Side-chain requirements for a minibinder against a BrnT family toxin

The site considered here, on a BrnT family toxin from Acetobacteraceae, poses a mixed chemical problem. A strand edge offers backbone hydrogen bonds, aromatic and aliphatic side chains lie beside it, and charges of both signs surround them. A binder must cover the nonpolar surface while compensating the polar groups it removes from water.

The target, possibly one domain of the protein, is: MTATHHAFDWHDEKSAACLAIRGFDFIYAARIFLGEVIEREDTRKDYGETRIQAVGMIEGCRYMVVYTRRGDVTWIISARRMHGKEWKKWQG

The starting 90-residue minibinder is: EEEVEEVEEEDENGYISKKKIVTVTQLIKILKKNGNKDVFLAKPNSRKYFLNPFESEEELEEILDYALKNKLKVYASIGGKSQPYVLKDQ

Folding the sequences together gives this model.
Amino acid sequence: MTATHHAFDWHDEKSAACLAIRGFDFIYAARIFLGEVIEREDTRKDYGETRIQAVGMIEGCRYMVVYTRRGDVTWIISARRMHGKEWKKWQG
Amino acid sequence: EEEVEEVEEEDENGYISKKKIVTVTQLIKILKKNGNKDVFLAKPNSRKYFLNPFESEEELEEILDYALKNKLKVYASIGGKSQPYVLKDQ
Repeated sequence: MTATHHAFDWHDEKSAACLAIRGFDFIYAARIFLGEVIEREDTRKDYGETRIQAVGMIEGCRYMVVYTRRGDVTWIISARRMHGKEWKKWQG
Repeated sequence: EEEVEEVEEEDENGYISKKKIVTVTQLIKILKKNGNKDVFLAKPNSRKYFLNPFESEEELEEILDYALKNKLKVYASIGGKSQPYVLKDQ
């Protein structure tokens, strides 16, 4: 809602693992930020930093990207496909 | 359709990447055919990736001309995977 997402970074090994395991990398996943995203702060743990769950769409499929802010950079921590059953639970 | 030069690079950590060396005109053709509506730009020595959406070929050309002038790498999503491109003069 309020965050602007222009610059991105991540651990390369996390992006490579996502590609190998899930079939897409973090460059692909960051495309959710071109459209409408729904963001929820992740308060399940004290991570020592603020983590945000962002859910958005790429080519008709829903994805969740977890990120933290580091200056003007959106630092992607993880990304995955979100299917309808999970989406319903996430929405509450 | 013109074949695009492709080169493999191994980085300092042993990871292999394939990069395609293209002109601005060639890359515009590729991205239009694939239907891309954005690219990422990055300086060669930078880990910061800048998302650049575009709505027209004119906007894409402006982005790619800027990238060429500043020697930036261009990344485009193809089939769920990022494809790095290096721009060359005509």

All structures and effects on binding described here come from calculation and await experimental testing. In the starting model, the binder's fourth strand pairs with the target backbone at His6 and Phe8, while neighboring strands cover the helical target residues Ile27, Ala30, Arg31 and Leu34. Each round edits the incumbent, the best design so far, and is judged against it. Edited residues always belong to the binder, and their contact partners to the target.

Round 1 makes Y49V+L51H in the pairing strand. Tyr49 forms a backbone hydrogen bond with target Phe8 and lies against Trp10 and Ile27; Leu51 pairs with His6 and touches Phe8 and Leu34. Predicted affinity falls steeply. No reliable complex emerges, perhaps because smaller valine and more polar histidine cover the nonpolar patch poorly.

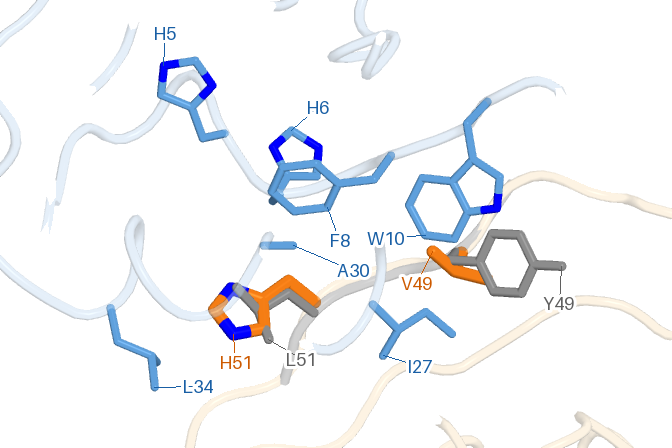
Y49V+L51H is shown near target Phe8, Trp10 and Leu34, with old side chains gray, new ones orange and target residues blue. In every panel, a dashed line is a polar contact in that particular model; the text goes by what most predictions agree on, which may be fewer bonds.

In round 2, K48R+Y49S+P53Y changes Tyr49 together with Pro53, which touches target Leu34, and Lys48, which meets Ala7 and Val73 and forms a salt bridge with Asp72. The calculation strongly disfavors the set and cannot place the binder with certainty. Loss of the tyrosine ring is one plausible cause.

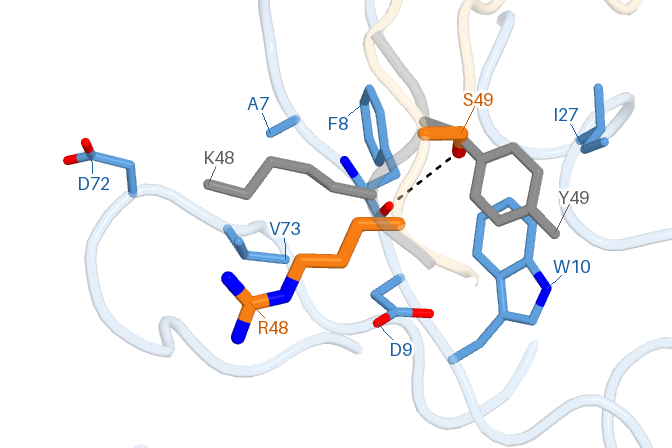
Y49S and K48R appear beside target Ala7, Trp10, Ile27, Asp72 and Val73.

Round 3 introduces R47M+P53I+S82H. Arg47 forms salt bridges with target Asp9 and Asp12 and bonds to the Trp10 backbone, Pro53 rests on Leu34, and Ser82 hydrogen-bonds to Asp25 beside Ile27. The edits are predicted to destabilize the complex greatly. Its geometry becomes uncertain, possibly because acidic groups in two parts of the site lose their partners.

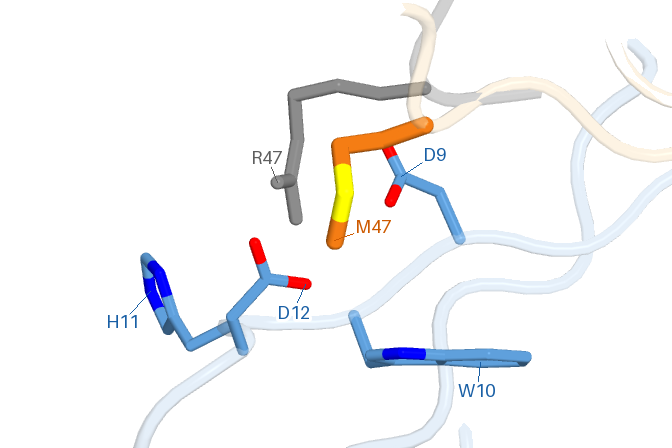
R47M is laid onto the earlier design's pose, near target Asp9, Trp10 and Asp12.

Round 4 brings S77A+I78S to the fifth strand, where Ser77 grazes target Tyr28 and Arg31 and Ile78 has no lasting contact. Predicted affinity rises sharply, and the variant becomes the incumbent. Ala77 sits against Tyr28 and its backbone hydrogen-bonds to Arg31, while Ser78 only brushes the target. Binder Phe40 gains contact with Arg31 and the binder's Gly79 backbone bonds to Glu59, although binder Lys81 eases away from Leu19. A methyl group probably suits the tyrosine ring better than a hydroxyl does, but either edit could be responsible.

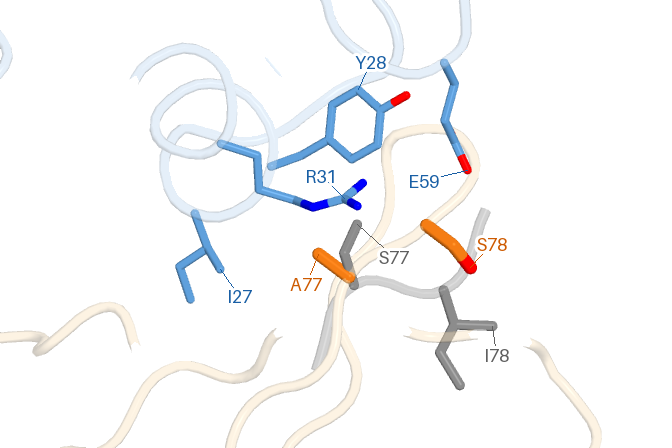
S77A+I78S is drawn with target Tyr28, Arg31 and Glu59.

Round 5 tests F40L+L51I+Y75Q. Phe40 touches target Phe8, Ile27, Ala30 and Arg31, Leu51 covers Phe8 and Leu34, and Tyr75 meets Ile27. The combination is heavily disfavored by the calculation and yields no dependable arrangement. Removing two rings probably leaves the nonpolar center underfilled.

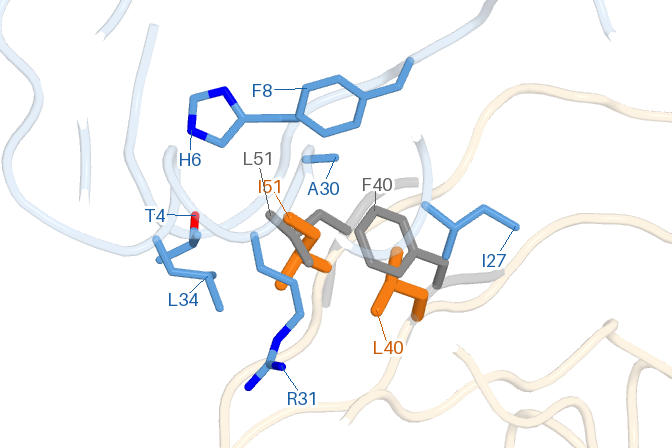
L51I and F40L are shown among target Phe8, Ile27, Ala30 and Leu34.

In round 6, D38Y+S82K replaces Asp38, which contacts target Leu34 and forms a salt bridge with Arg31, and Ser82, a partner of Asp25. Predicted affinity falls a long way. Both new residues retain the packing, and Lys82 keeps the backbone bond to Asp25, but the salt bridge and serine's side-chain hydrogen bond disappear. Binder Phe40 and Ala77 also lose their interactions with Arg31, and binder Asp11 approaches the like-charged target Asp12. Packing apparently cannot replace matched polar groups here.

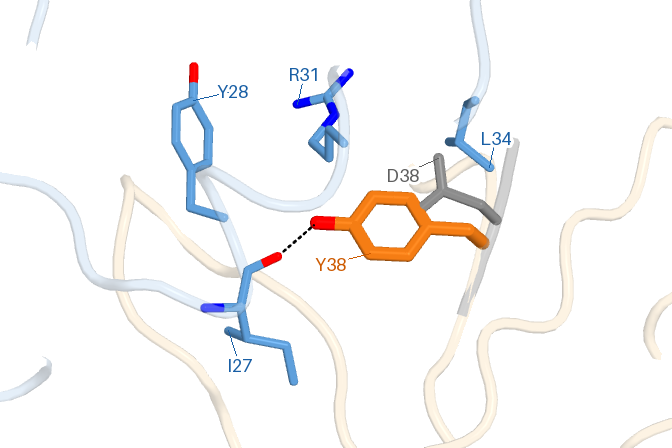
D38Y appears with target Arg31 and Leu34.

Round 7 applies D38W+Y49Q+L51W to the aspartate facing target Arg31 and the two strand residues covering Phe8. The model predicts severe destabilization and leaves the binding mode unresolved. Lost charge pairing, a missing ring at 49 and crowding by tryptophan could each contribute.

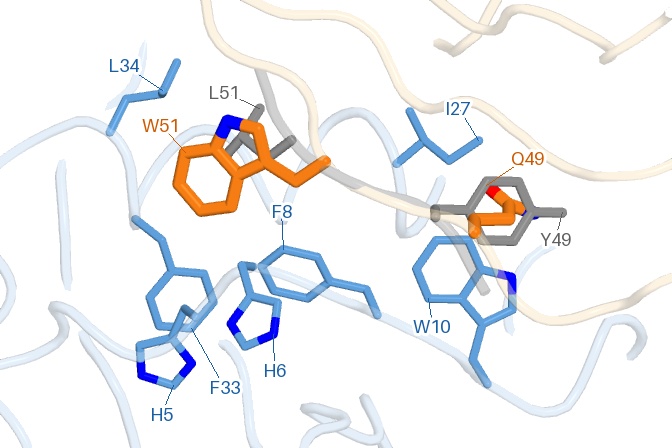
L51W and Y49Q are drawn near target His6, Phe8, Trp10 and Leu34.

Round 8, R47Y+K48W+Y49W, alters consecutive residues: Arg47 by target Asp9 and Asp12, Lys48 on Val73, and Tyr49 on Phe8, Trp10 and Ile27. A large fall in predicted affinity follows. No trustworthy contacts can be assigned, but the aromatics remove two positive charges near an acidic surface and may be too bulky.

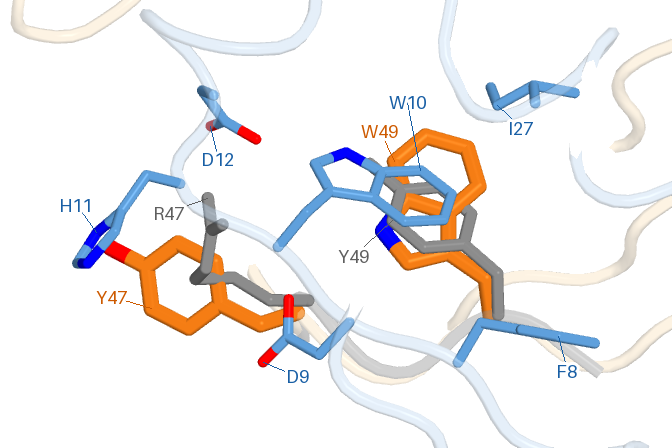
Y49W and R47Y are shown with target Asp9, Trp10, Asp12 and Ile27.

Round 9 makes K48T+L51R+P53I, where Lys48 touches target Val73 and both Leu51 and Pro53 touch Leu34. The calculation strongly disfavors the variant, whose placement is uncertain. Burying arginine in leucine's nonpolar surroundings is a likely cost.

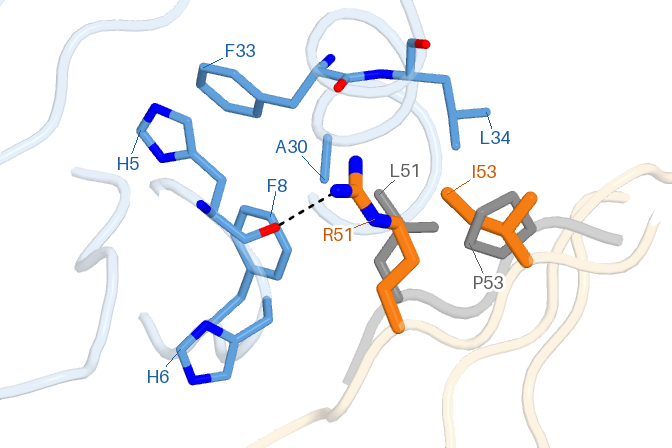
L51R and P53I appear beside target His6, Phe8 and Leu34.

In round 10, V4E+A77S+S78V changes Val4, which has no stable partner, Ala77, which engages target Tyr28 and Arg31, and the lightly touching Ser78. Predicted affinity falls markedly. Ser77 only skims the helix, and neither Glu4 nor Val78 holds a contact. Binder Phe40 loses Arg31 and binder Gly79 loses Glu59. This near reversal of round 4 suggests that alanine and serine together help seat this region.

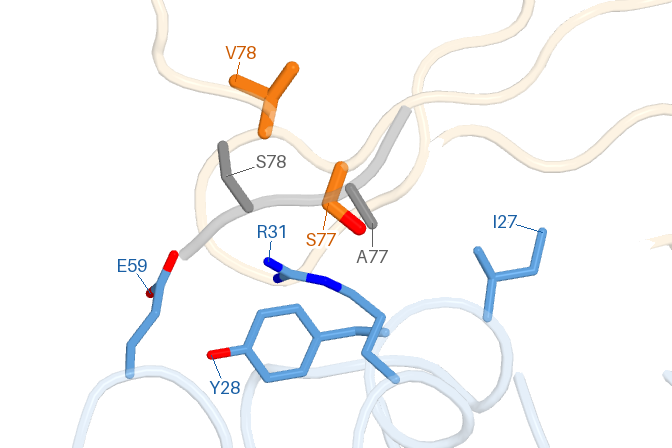
A77S and S78V are drawn with target Tyr28, Arg31 and Glu59.

Round 11 tries K48V+G80V. Lys48 lies on target Val73, and Gly80 shares a backbone hydrogen bond with Asp25. The pair is predicted to destabilize the complex substantially. Val48 touches Ala7 and Val73, and Val80 keeps its bond while adding Gly23, Phe24 and Tyr28, but binder Ala77 loses its hold on Tyr28 and Arg31. The added bulk at 80 may displace more useful contacts nearby.

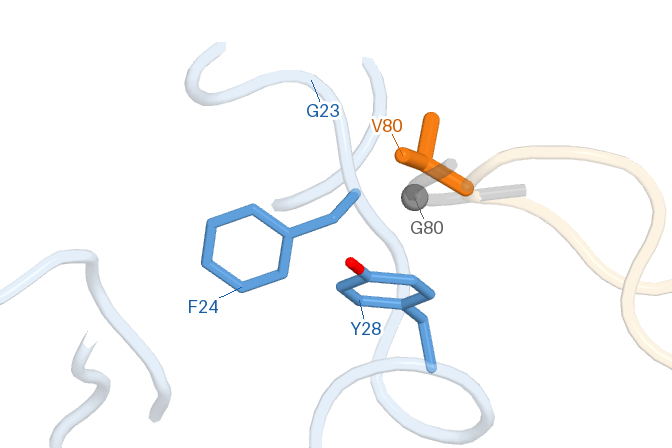
G80V is shown against target Gly23, Phe24 and Tyr28.

Round 12 introduces N45D+F50H+A76S. Phe50 touches target Ala7, whereas Asn45 and Ala76 have no persistent partners. The calculation favors the set, and all three edits pass into the incumbent. His50 still touches Ala7, and Asp45 and Ser76 add no steady interaction, so the contacts do not explain the gain.

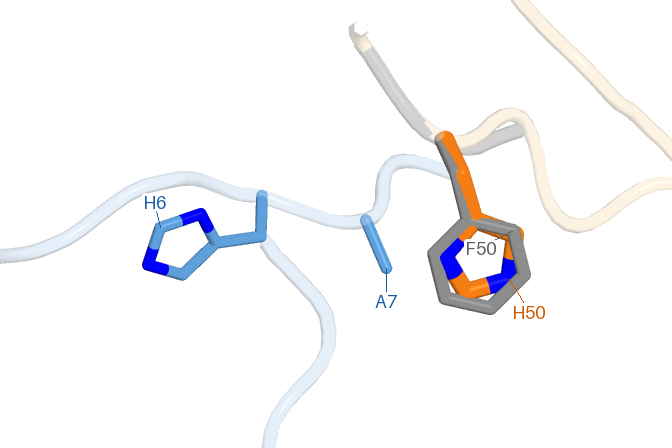
F50H appears beside target His6 and Ala7.

Round 13, F40V+Y49V+H50Y, edits the central Phe40, Tyr49 on target Trp10 and Ile27, and His50 on Ala7. Predicted affinity falls. Val40 retains Ile27 but loses Phe8, Ala30 and Arg31; Val49 stays strand-paired and touches Phe8 and Trp10; Tyr50 keeps Ala7. Binder Leu51 gains Ala30 and Arg31 while losing its backbone bond to His6, as though shifting into space vacated by the phenylalanine.

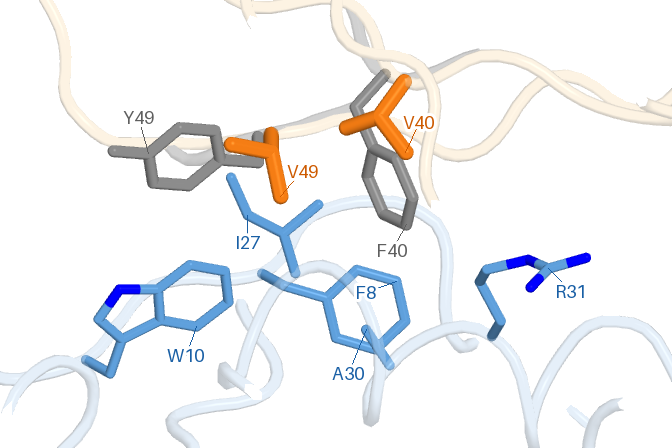
Y49V and F40V are drawn among target Phe8, Trp10, Ile27 and Arg31.

Round 14 makes G79H+D89E in two loops. The Gly79 backbone bonds to target Glu59, and Asp89 has no regular contact. Predicted affinity is essentially unchanged, and the incumbent stays. Glu89 remains unengaged and His79 preserves the bond, consistent with an interaction that uses only the main chain.

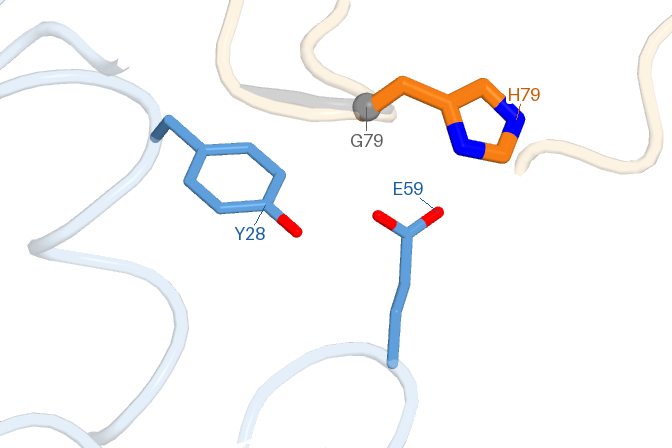
G79H is shown near target Tyr28 and Glu59.

In round 15, E12A+D38E+Y49E changes the unengaged binder Glu12, Asp38 opposite target Arg31, and Tyr49 over Trp10 and Ile27. The result is strongly disfavored by the calculation. Ala12 makes no steady contact and Glu38 maintains the salt bridge. Glu49 keeps its strand pairing and Trp10 but loses Ile27, while binder Phe40 and Pro53 release Phe8 and Leu34, respectively. A carboxylate on the nonpolar patch seems the likeliest liability.

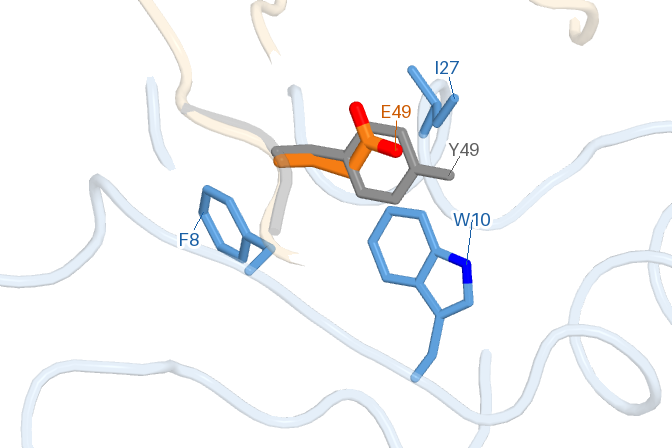
Y49E appears with target Phe8, Trp10 and Ile27.

Round 16 applies L51V+A77F+G79L, with Leu51 on target Phe8 and Leu34, Ala77 on Tyr28, and Gly79 bonded to Glu59. The predicted destabilization is large, and no well-defined complex results. Valine may reach too little of the patch, while phenylalanine may not fit alanine's space.

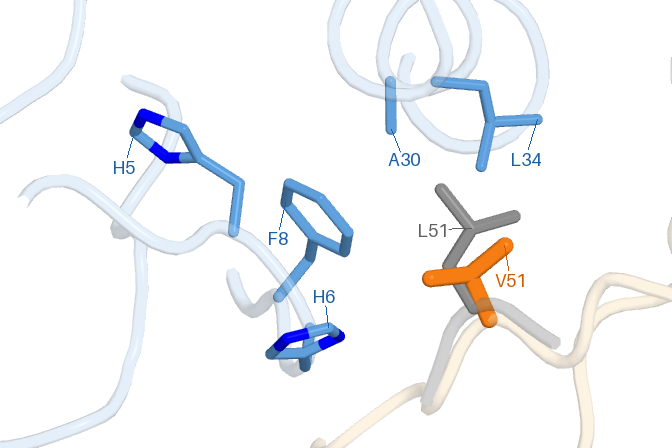
L51V is drawn beside target His6, Phe8 and Leu34.

Round 17 tests F40D+K48R+K81Q. Phe40 spans target Phe8 and the helix, Lys48 meets Val73, and Lys81 grazes Leu19, Asp25 and Tyr28. Predicted affinity falls sharply, leaving the binder's position in doubt. Desolvating an aspartate at the nonpolar center would probably be expensive.

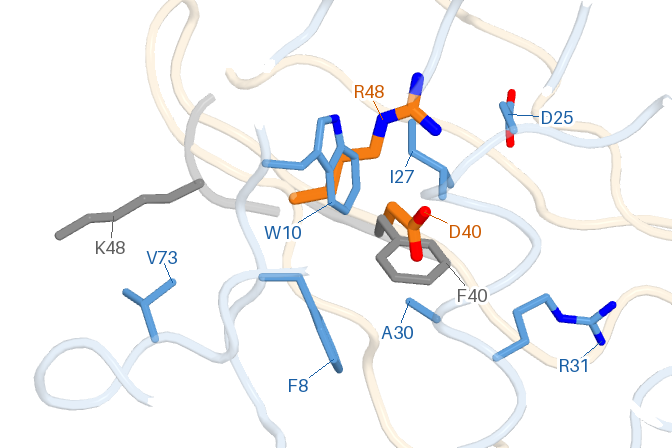
K48R and F40D are laid onto the earlier design's pose, with target Phe8, Ile27, Arg31 and Val73.

Round 18 makes N13H+L51I+A77M. Binder Asn13 lightly touches target Glu13, Leu51 covers Phe8 and Leu34, and Ala77 meets Tyr28 and Arg31. The calculation heavily disfavors the edits and gives no secure binding mode. Altered branching at 51 or added length at 77 may spoil a close fit.

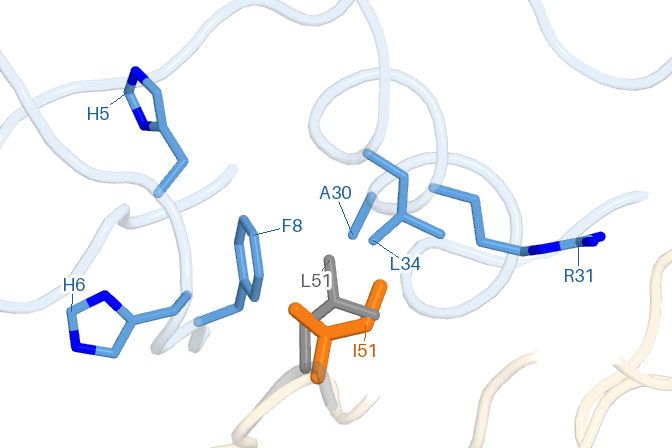
L51I is shown among target His6, Phe8, Ala30 and Leu34.

The best design overall is the round 12 incumbent, carrying N45D+F50H+A76S+S77A+I78S. Its predicted affinity is far above that of the start, and its interface is modelled with confidence.

Its sequence is: EEEVEEVEEEDENGYISKKKIVTVTQLIKILKKNGNKDVFLAKPDSRKYHLNPFESEEELEEILDYALKNKLKVYSASGGKSQPYVLKDQ

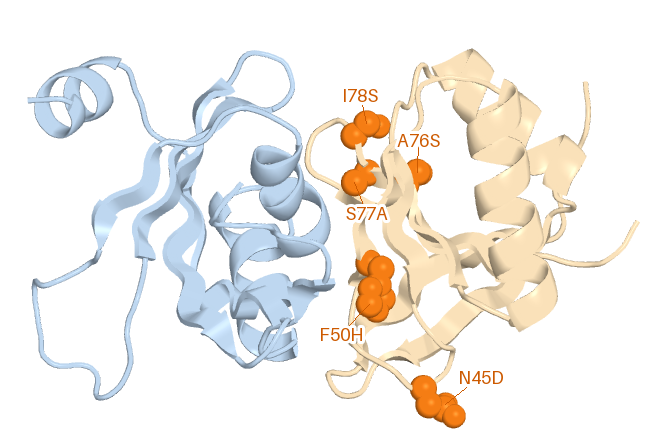
The whole final complex shows the target in pale blue, the binder in pale orange and side chains differing from the start as orange spheres.

The predictions favor a binder that pairs a strand with target His6 and Phe8 and covers the adjoining nonpolar surface with well-fitted side chains: phenylalanine at binder position 40, tyrosine at 49 and leucine at 51, flanked by Pro53 and Tyr75. Every variant altering these fares worse, although always alongside other edits, so their individual contributions remain inferred. Near target Tyr28, the preference is for small binder residues, namely Ala77, Ser78 and Gly80.

Around this center, the favored designs match binder Asp38 to target Arg31, binder Arg47 to target Asp9, and binder Ser82 to target Asp25, while binder positions 50 and 79 accept histidine. The calculations argue against charging or shrinking the nonpolar core, trading polar partners for bulk, and enlarging positions 77 or 80, even when a larger side chain makes new contacts.